# Nanobody design against a DUF1993 domain-containing protein

The target is a DUF1993 domain-containing protein from Alphaproteobacteria.

Target sequence: MTVSLHTAVVGTYQQMLPQLLWNLDKAEKHCTETGMSFDALGEARLAPDMWTLAKQISQSAHHSARAIEAVRKGSFSPDPDPIPSDLSLVRKEIKDAIVLVNAVQPGELDAIAHNDMQFRAGKYSMMFDVSDFLMTFSLPNFYFHVTTTYNILRTNGVQLGKADFIGFMRNRK

Starting nanobody, numbered sequentially along the chain: DVQLVESGGGLVQPGGSLRLSCAASESISSLNLVAWYRQGPGEQRELVAVILYSGESFYADSVKGRFTISRDNAKNMVYLLMSNLRPEDTAVYYCNRSNLPPWGQGTQVTVSS

The two are predicted to dock like this:
């Protein structure tokens, strides 16, 4: 038995990206019902030295759909700029990511798994195999950002539970 | 897993319309998303449209403005309404939750004069 990169990576994004939109929908409803500013929520942070909600959401797309685009090209660079608190822009970014990840061909990532992949950050660079980049850099960052998004929403009163985060598993019957 | 069964394909002339159906063996409200894919002769399977649990829908650029995906939770159905069909839309159409097995048998759509 083997697990493909497609199942491990694309399958994870297919499961979790819709949950970001779902959680944002609940957050927007919460803001409407309580009079809280939805734009102000976009600026919320778990700690003063951590990124805003809007940036956390955008980074989830960066470490999912953009990671797939990057391994196709052979290079990835971090997004250095802050994201505005306009959650409609980051919502669009997640919607675009959903389309991209659902279009990935089975076997596509596995076929390039051992190709060279360069990470570039200013004057620094690192080399990976595509598989190592996806599994040890991109996927952990993706989980970090989707989890941090959930936690910021929770600490700001949005009624979320673990099921809103996990979504729907492909369990055996 | 939930079983998804496609139907509603057929022969249609260019510019015509057709509605495909995707029947689920269990409640579709237990699925995070359902997507339509298509595979033309000698081609790879490609994404056509996605519908989320929320009802929100998304489309590949090639079908935007022509195709509409929808869901009917009471009937456990997902639909693809195809309008202004072109010969390039000729394919076997599949509904799926992951772009991975298991796949249904699909439903053939043929657009030809």
């Amino acid at each position: 038995m083997t697990v493909s990169l497609h199942t491990a990576v694309v399958g994870t994004y297919q499961q979790m990206l819709p949950q970001l939109l779902w959680n944002l929908d609940k957050a927007e409803k919460h803001c409407t019902e309580t009079g809280m500013s939805f734009d102000a929520l976009g600026e919320a942070r778990l700690a003063p030295d951590m990124w805003t909600l809007a940036k956390q959401i955008s980074q989830s797309a960066h470490h999912s759909a953009r990671a797939i685009e990057a391994v196709r090209k052979g290079s990835f660079s971090p997004d250095p700029d802050p994201i505005p608190s306009d959650l409609s822009l980051v919502r669009k970014e997640i919607k675009d990511a959903i389309v991209l990840v659902n279009a990935v061909q089975p076997g596509e990532l596995d076929a390039i798994a051992h190709n060279d992949m360069q990470f570039r950050a200013g004057k620094y660079s690192m080399m990976f195999d595509v598989s190592d980049f996806l599994m040890t850099f991109s996927l952990p960052n993706f989980y970090f950002h989707v989890t941090t998004t959930y936690n910021i929403l929770r600490t700001n009163g949005v009624q979320l539970g673990k099921a809103d985060f996990i979504g729907f598993m492909r369990n055996r019957k | 897993d939930v079983q998804l069964v496609e139907s509603g394909g057929g022969l249609v002339q260019p510019g015509g319309s057709l509605r495909l159906s995707c029947a689920a063996s269990e409640s579709i409200s237990s699925l995070n998303l359902v997507a339509w894919y298509r595979q033309g002769p000698g081609e790879q399977r490609e994404l056509v449209a996605v519908i989320l649990y929320s009802g929100e829908s998304f489309y590949a650029d090639s079908v935007k403005g022509r195709f509409t995906i929808s869901r009917d939770n009471a009937k456990n159905m997902v639909y693809l309404l195809m309008s202004n069909l072109r010969p390039e839309d000729t394919a076997v159409y599949y509904c799926n939750r992951s772009n991975l097995p298991p796949w249904g048998q699909g439903t053939q759509v043929t657009v030809s004069s």

All structures, and all verdicts on whether an edit helps, harms or maintains binding, are computed rather than measured.

## Step 1: S30G+S98A

S30G+S98A is computed to be unfavorable. In the starting binder, S30 in CDR1 grazes target F168, and S98 in CDR3 has a backbone hydrogen bond to target Q14. The edited binder cannot be placed reliably on the target, so neither its contacts nor the responsible edit can be identified. The starting design remains the parent sequence.

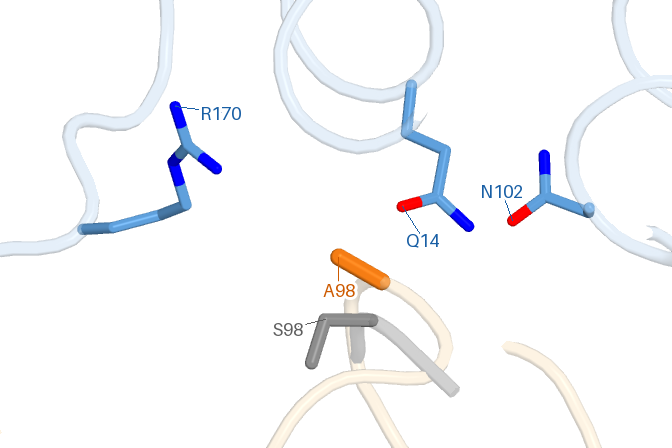
S98A near target Q14, N102 and R170, with the old side chain in gray, the new one in orange and target residues in blue. In every panel, a dashed line is a polar contact in that particular model; a bond that most other predictions lack is treated as absent in the text.

## Step 2: N32G

With N32G, the nanobody is expected to be a much stronger binder. This CDR1 position goes from resting against target F168 to only brushing it. In CDR3, binder L100 gains contact with target P106, while binder S98 loses its hydrogen bond to target Q14. Removing the side chain may relieve crowding or free the backbone, letting the binder settle differently. N32G enters the parent sequence.

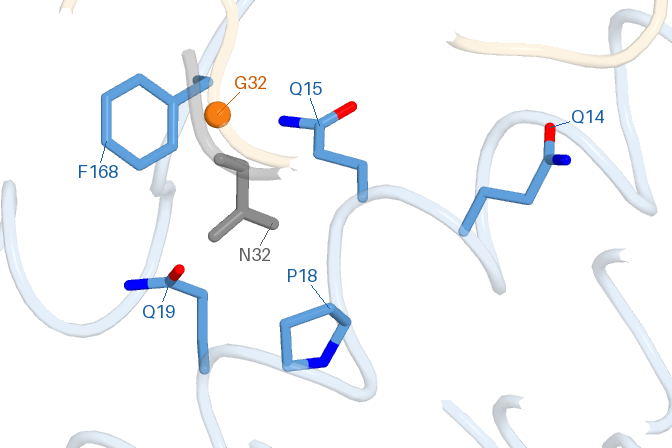
N32G with target Q14, Q15, P18, Q19 and F168.

## Step 3: I28L+S98T

I28L+S98T is computed to be favorable, and both edits are carried forward. Binder position 28 in CDR1 makes no consistent target contact with either side chain, and T98, like the serine before it, only skims target H6 and Q14. The contacts do not explain the gain, which could come from either edit.

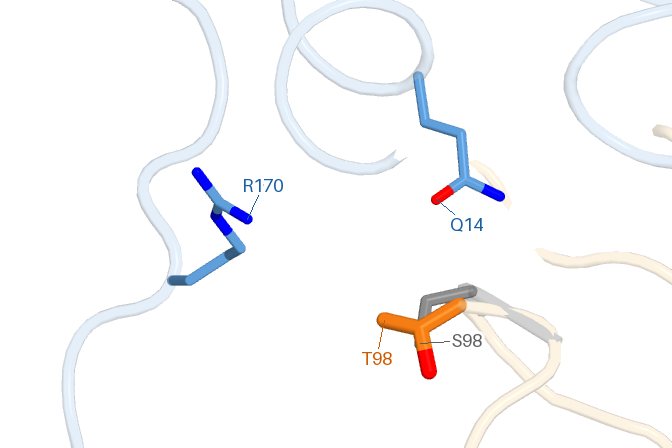
S98T with target Q14 and R170.

## Step 4: Y53L+L100D

Y53L+L100D is expected to give a much weaker binder and is dropped. In the parent sequence, binder Y53 in CDR2 lies against target W22 and F168, and binder L100 against target H6 and P106. The variant has no dependable docked structure. Placing a charge where leucine meets those rings is plausibly costly, but the simultaneous loss of the tyrosine may also contribute.

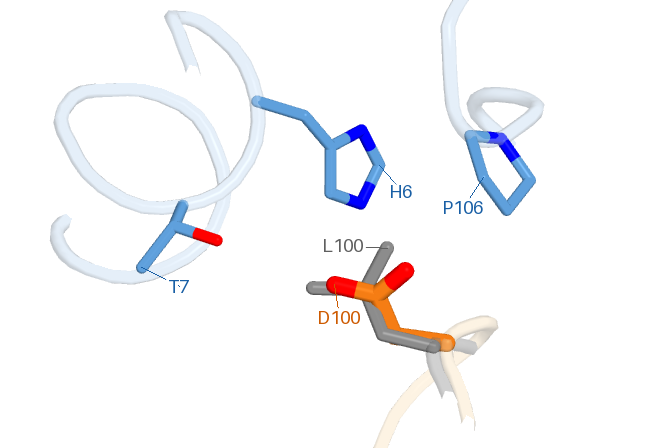
L100D with target H6, T7 and P106.

## Step 5: S30T+V50G

The pair S30T+V50G is computed to be unfavorable and is not kept. Binder S30 has a backbone hydrogen bond to target K173, whereas T30 just brushes target F168, and binder V2 also loses touch with K173. In CDR2, glycine gives up the contact of V50 with target N102, and binder F58 trades target K95 for N102. Both the lost bond and the space left by valine could matter.

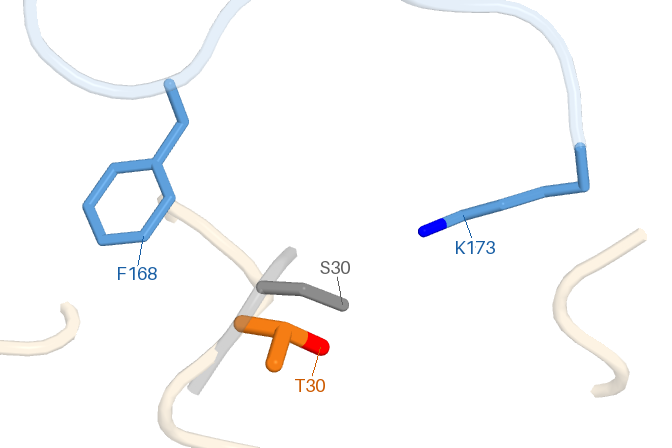
S30T with target F168 and K173.

## Step 6: F58L+Y59D

F58L+Y59D, in CDR2, is expected to make a stronger binder. L58 retains the phenylalanine's contacts with target K95 and V99 and adds target I98, suggesting that leucine fits this helical surface better. Binder position 59 only grazes target V99 before and after. Elsewhere, binder T98 forms a backbone hydrogen bond to target Q14, and binder E56 is no longer close to the like charge of target D25. The edits share the credit, and both join the parent sequence.

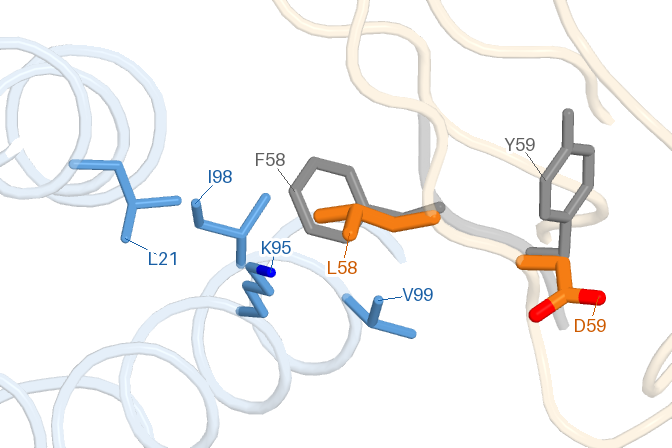
F58L+Y59D with target L21, K95, I98 and V99.

## Step 7: S30Y+L33T

S30Y+L33T is computed to be roughly neutral, so the parent sequence stands. Despite its size, binder Y30 touches target F168 as lightly as serine does. Also in CDR1, T33 gives up the leucine's contact with target N102 for a faint one with target P18. That leucine contact may be dispensable, unless the edits offset each other.

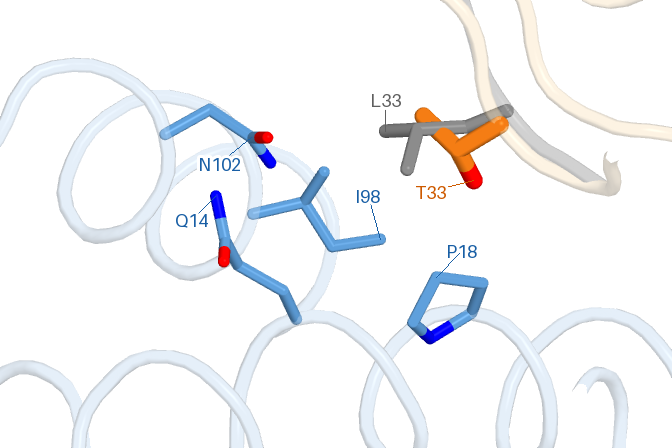
L33T with target Q14, P18, I98 and N102.

## Step 8: Y53N

Y53N leaves predicted binding about the same and is not adopted. The asparagine still meets target F168 but loses target W22. An aromatic ring therefore appears unnecessary at binder position 53. This points toward L100D as the greater problem in step 4, although leucine need not behave like asparagine.

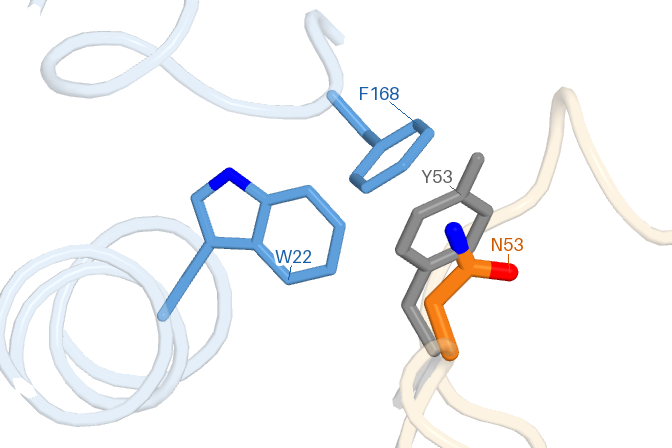
Y53N with target W22 and F168.

## Step 9: S30W+G32F

The nanobody carrying S30W+G32F is expected to be a weaker binder, and the pair is discarded. Binder W30 and L31 now lie against target F168, F32 reaches target Q19, W22 and G167, and L33 meets target P18. Binder D1 adds a backbone hydrogen bond with target N171. However, binder L52 and L58 both lose target I98, and binder Y53 loses F168. A bulkier CDR1 may pry CDR2 out of position, which would agree with the benefit of glycine in step 2.

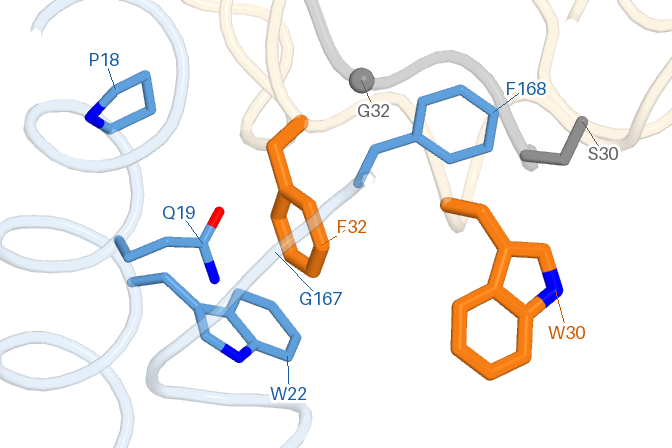
G32F+S30W with target P18, Q19, W22, G167 and F168.

## Step 10: S30I+E56I

S30I+E56I is computed to be unfavorable, leaving the parent sequence unchanged. Binder I30 makes only glancing contact with target F168 and K173. In CDR2, E56 lies along target K95 and forms a salt bridge with it, while I56 contacts target L21 instead. The nonpolar contact probably fails to repay the lost charge pair, though the effect of S30I is not separated.

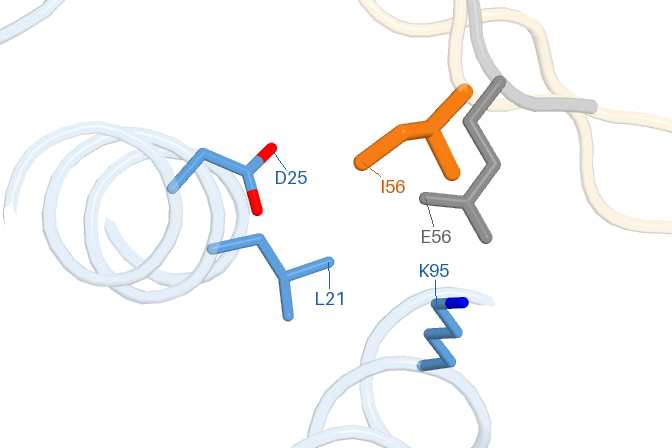
E56I with target L21, D25 and K95.

## Step 11: L31W+L58W

A weaker binder is expected from L31W+L58W, which is set aside. Binder W31, like leucine, hardly reaches target F168. W58 keeps target K95, I98 and V99 and adds L21, and binder E56 gains a salt bridge with target R91 but approaches the like-charged D25. Meanwhile, binder L47, L52 and Y53 lose target A103, I98 and W22, respectively. The large ring at 58 may make room for itself at its neighbors' expense.

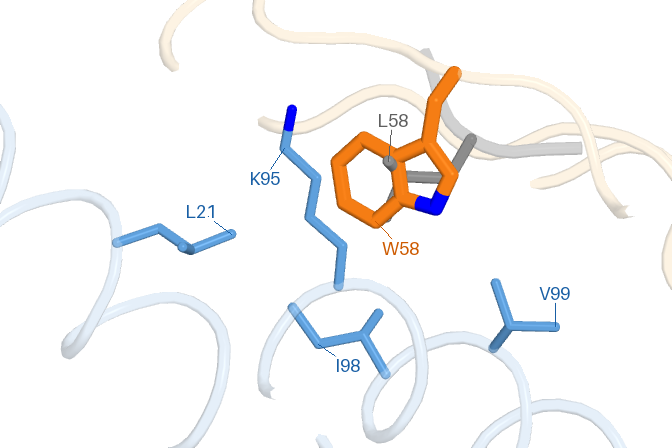
L58W with target L21, K95, I98 and V99.

## Step 12: E26T+R97Y

For E26T+R97Y, computed binding is essentially unchanged, and neither edit is retained. Binder E26 in CDR1 loses its slight contact with target K173, and position 97 in CDR3 no longer skims target Q14 and N102. Binder N99 gains a hydrogen bond to the backbone of target N102. Neither original charge seems central to the interface.

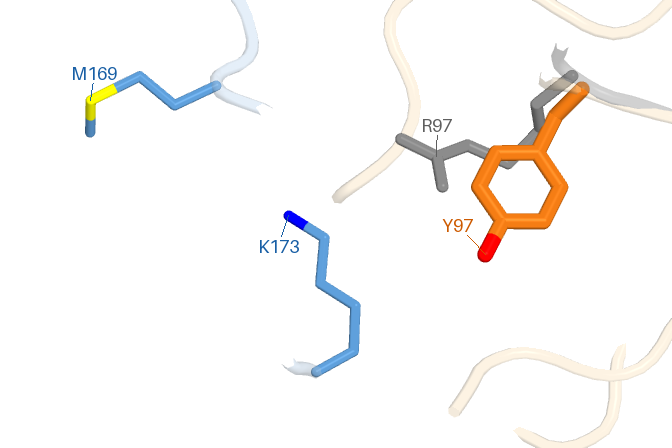
R97Y with target M169 and K173.

## Step 13: L52I+L100M

L52I+L100M is computed to be unfavorable and goes no further. Binder I52 still meets target I98, and binder M100 still meets target H6 and P106, so the contacts offer no explanation. Isoleucine's different branching or methionine's greater flexibility might spoil a close fit.

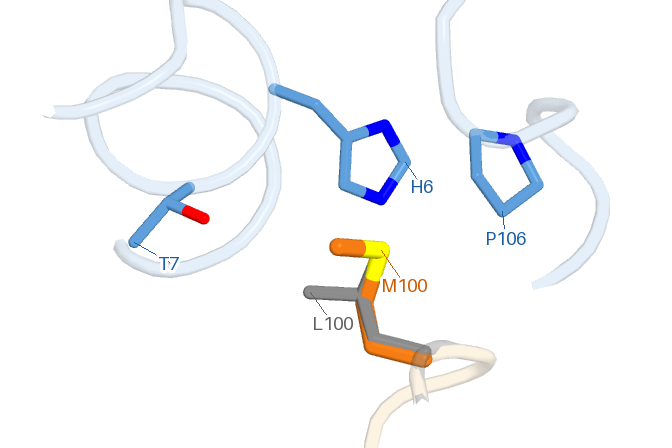
L100M with target H6, T7 and P106.

## Step 14: S30Y+L58V

With S30Y+L58V, the design is expected to be a weaker binder, so the parent sequence stays. Binder Y30 again only brushes target F168. The shorter V58 holds target K95 and V99 but loses I98, and binder E56 is once more near target D25. Because S30Y is part of a neutral pair in step 7, valine is the likelier cause.

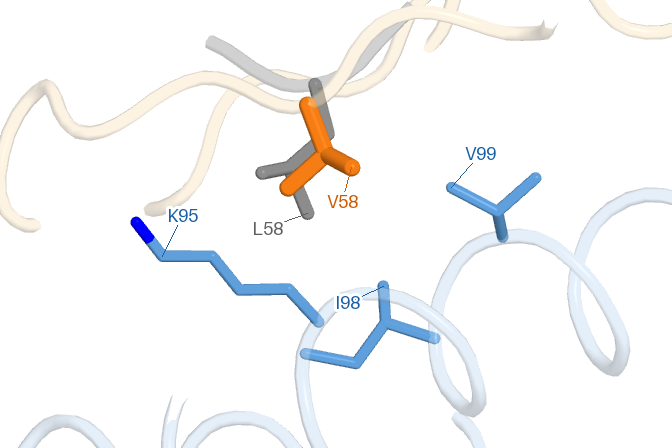
L58V with target K95, I98 and V99.

## Step 15: S29R

S29R is computed to make little difference and is not carried forward. Serine and arginine at this CDR1 position both lie at the fringe of target F168. Binder S30 regains its backbone hydrogen bond to target K173 without a clear benefit, suggesting that this bond counts for little.

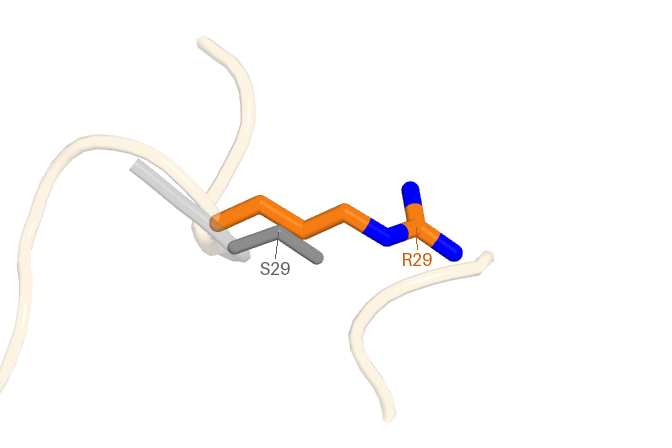
S29R, with no target residue near enough to be drawn.

## The resulting design

The best design is the one from step 6, carrying I28L+N32G+F58L+Y59D+S98T. It is expected to be a much stronger binder than the starting nanobody, and its interface is predicted with confidence.

Final sequence: DVQLVESGGGLVQPGGSLRLSCAASESLSSLGLVAWYRQGPGEQRELVAVILYSGESLDADSVKGRFTISRDNAKNMVYLLMSNLRPEDTAVYYCNRTNLPPWGQGTQVTVSS

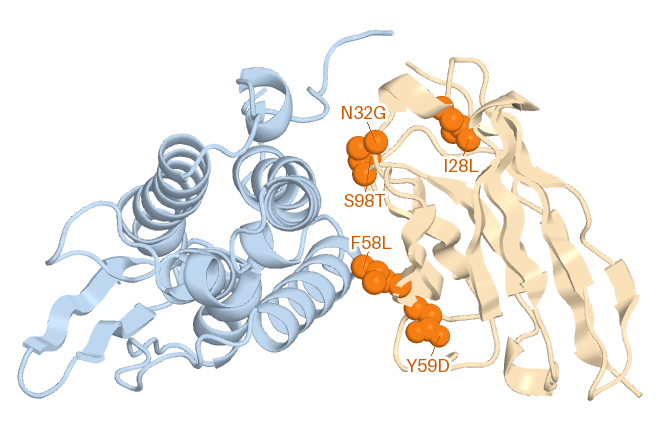
The whole final complex, with the target in pale blue, the binder in pale orange and side chains that differ from the start as orange spheres.

## What this target wants from a binder

The predictions favor close coverage of the target helix bearing K95, I98, V99, N102 and A103. Binder L33, L47, V50, L52 and L58 supply medium-sized aliphatic side chains there, and E56 supplies an acid for target K95. At binder position 58, designs with leucine fare better than those with phenylalanine, tryptophan or valine, although each comparison includes a second edit.

The adjoining target loop takes hydrogen bonds and nonpolar contact. Binder N99 bonds to the backbone of target V104, and L100 covers target H6 and P106. The backbone of binder T98 also bonds to target Q14. In the framework, Y37 bonds to the backbone of target N102, while Q44 and the backbone of R45 engage target Q105. These framework residues are never edited, so their importance is inferred from structure alone.

The clearest computed preference is for glycine at binder position 32. Near target W22 and F168, position 53 accepts tyrosine or asparagine, and no edit at positions 29 to 31 is part of an improvement. The predictions argue, mostly from paired edits, against a charge at binder position 100, removing the acid at 56 or the side chain at 50, and adding bulky aromatics that gain contacts while pulling CDR2 away from target I98.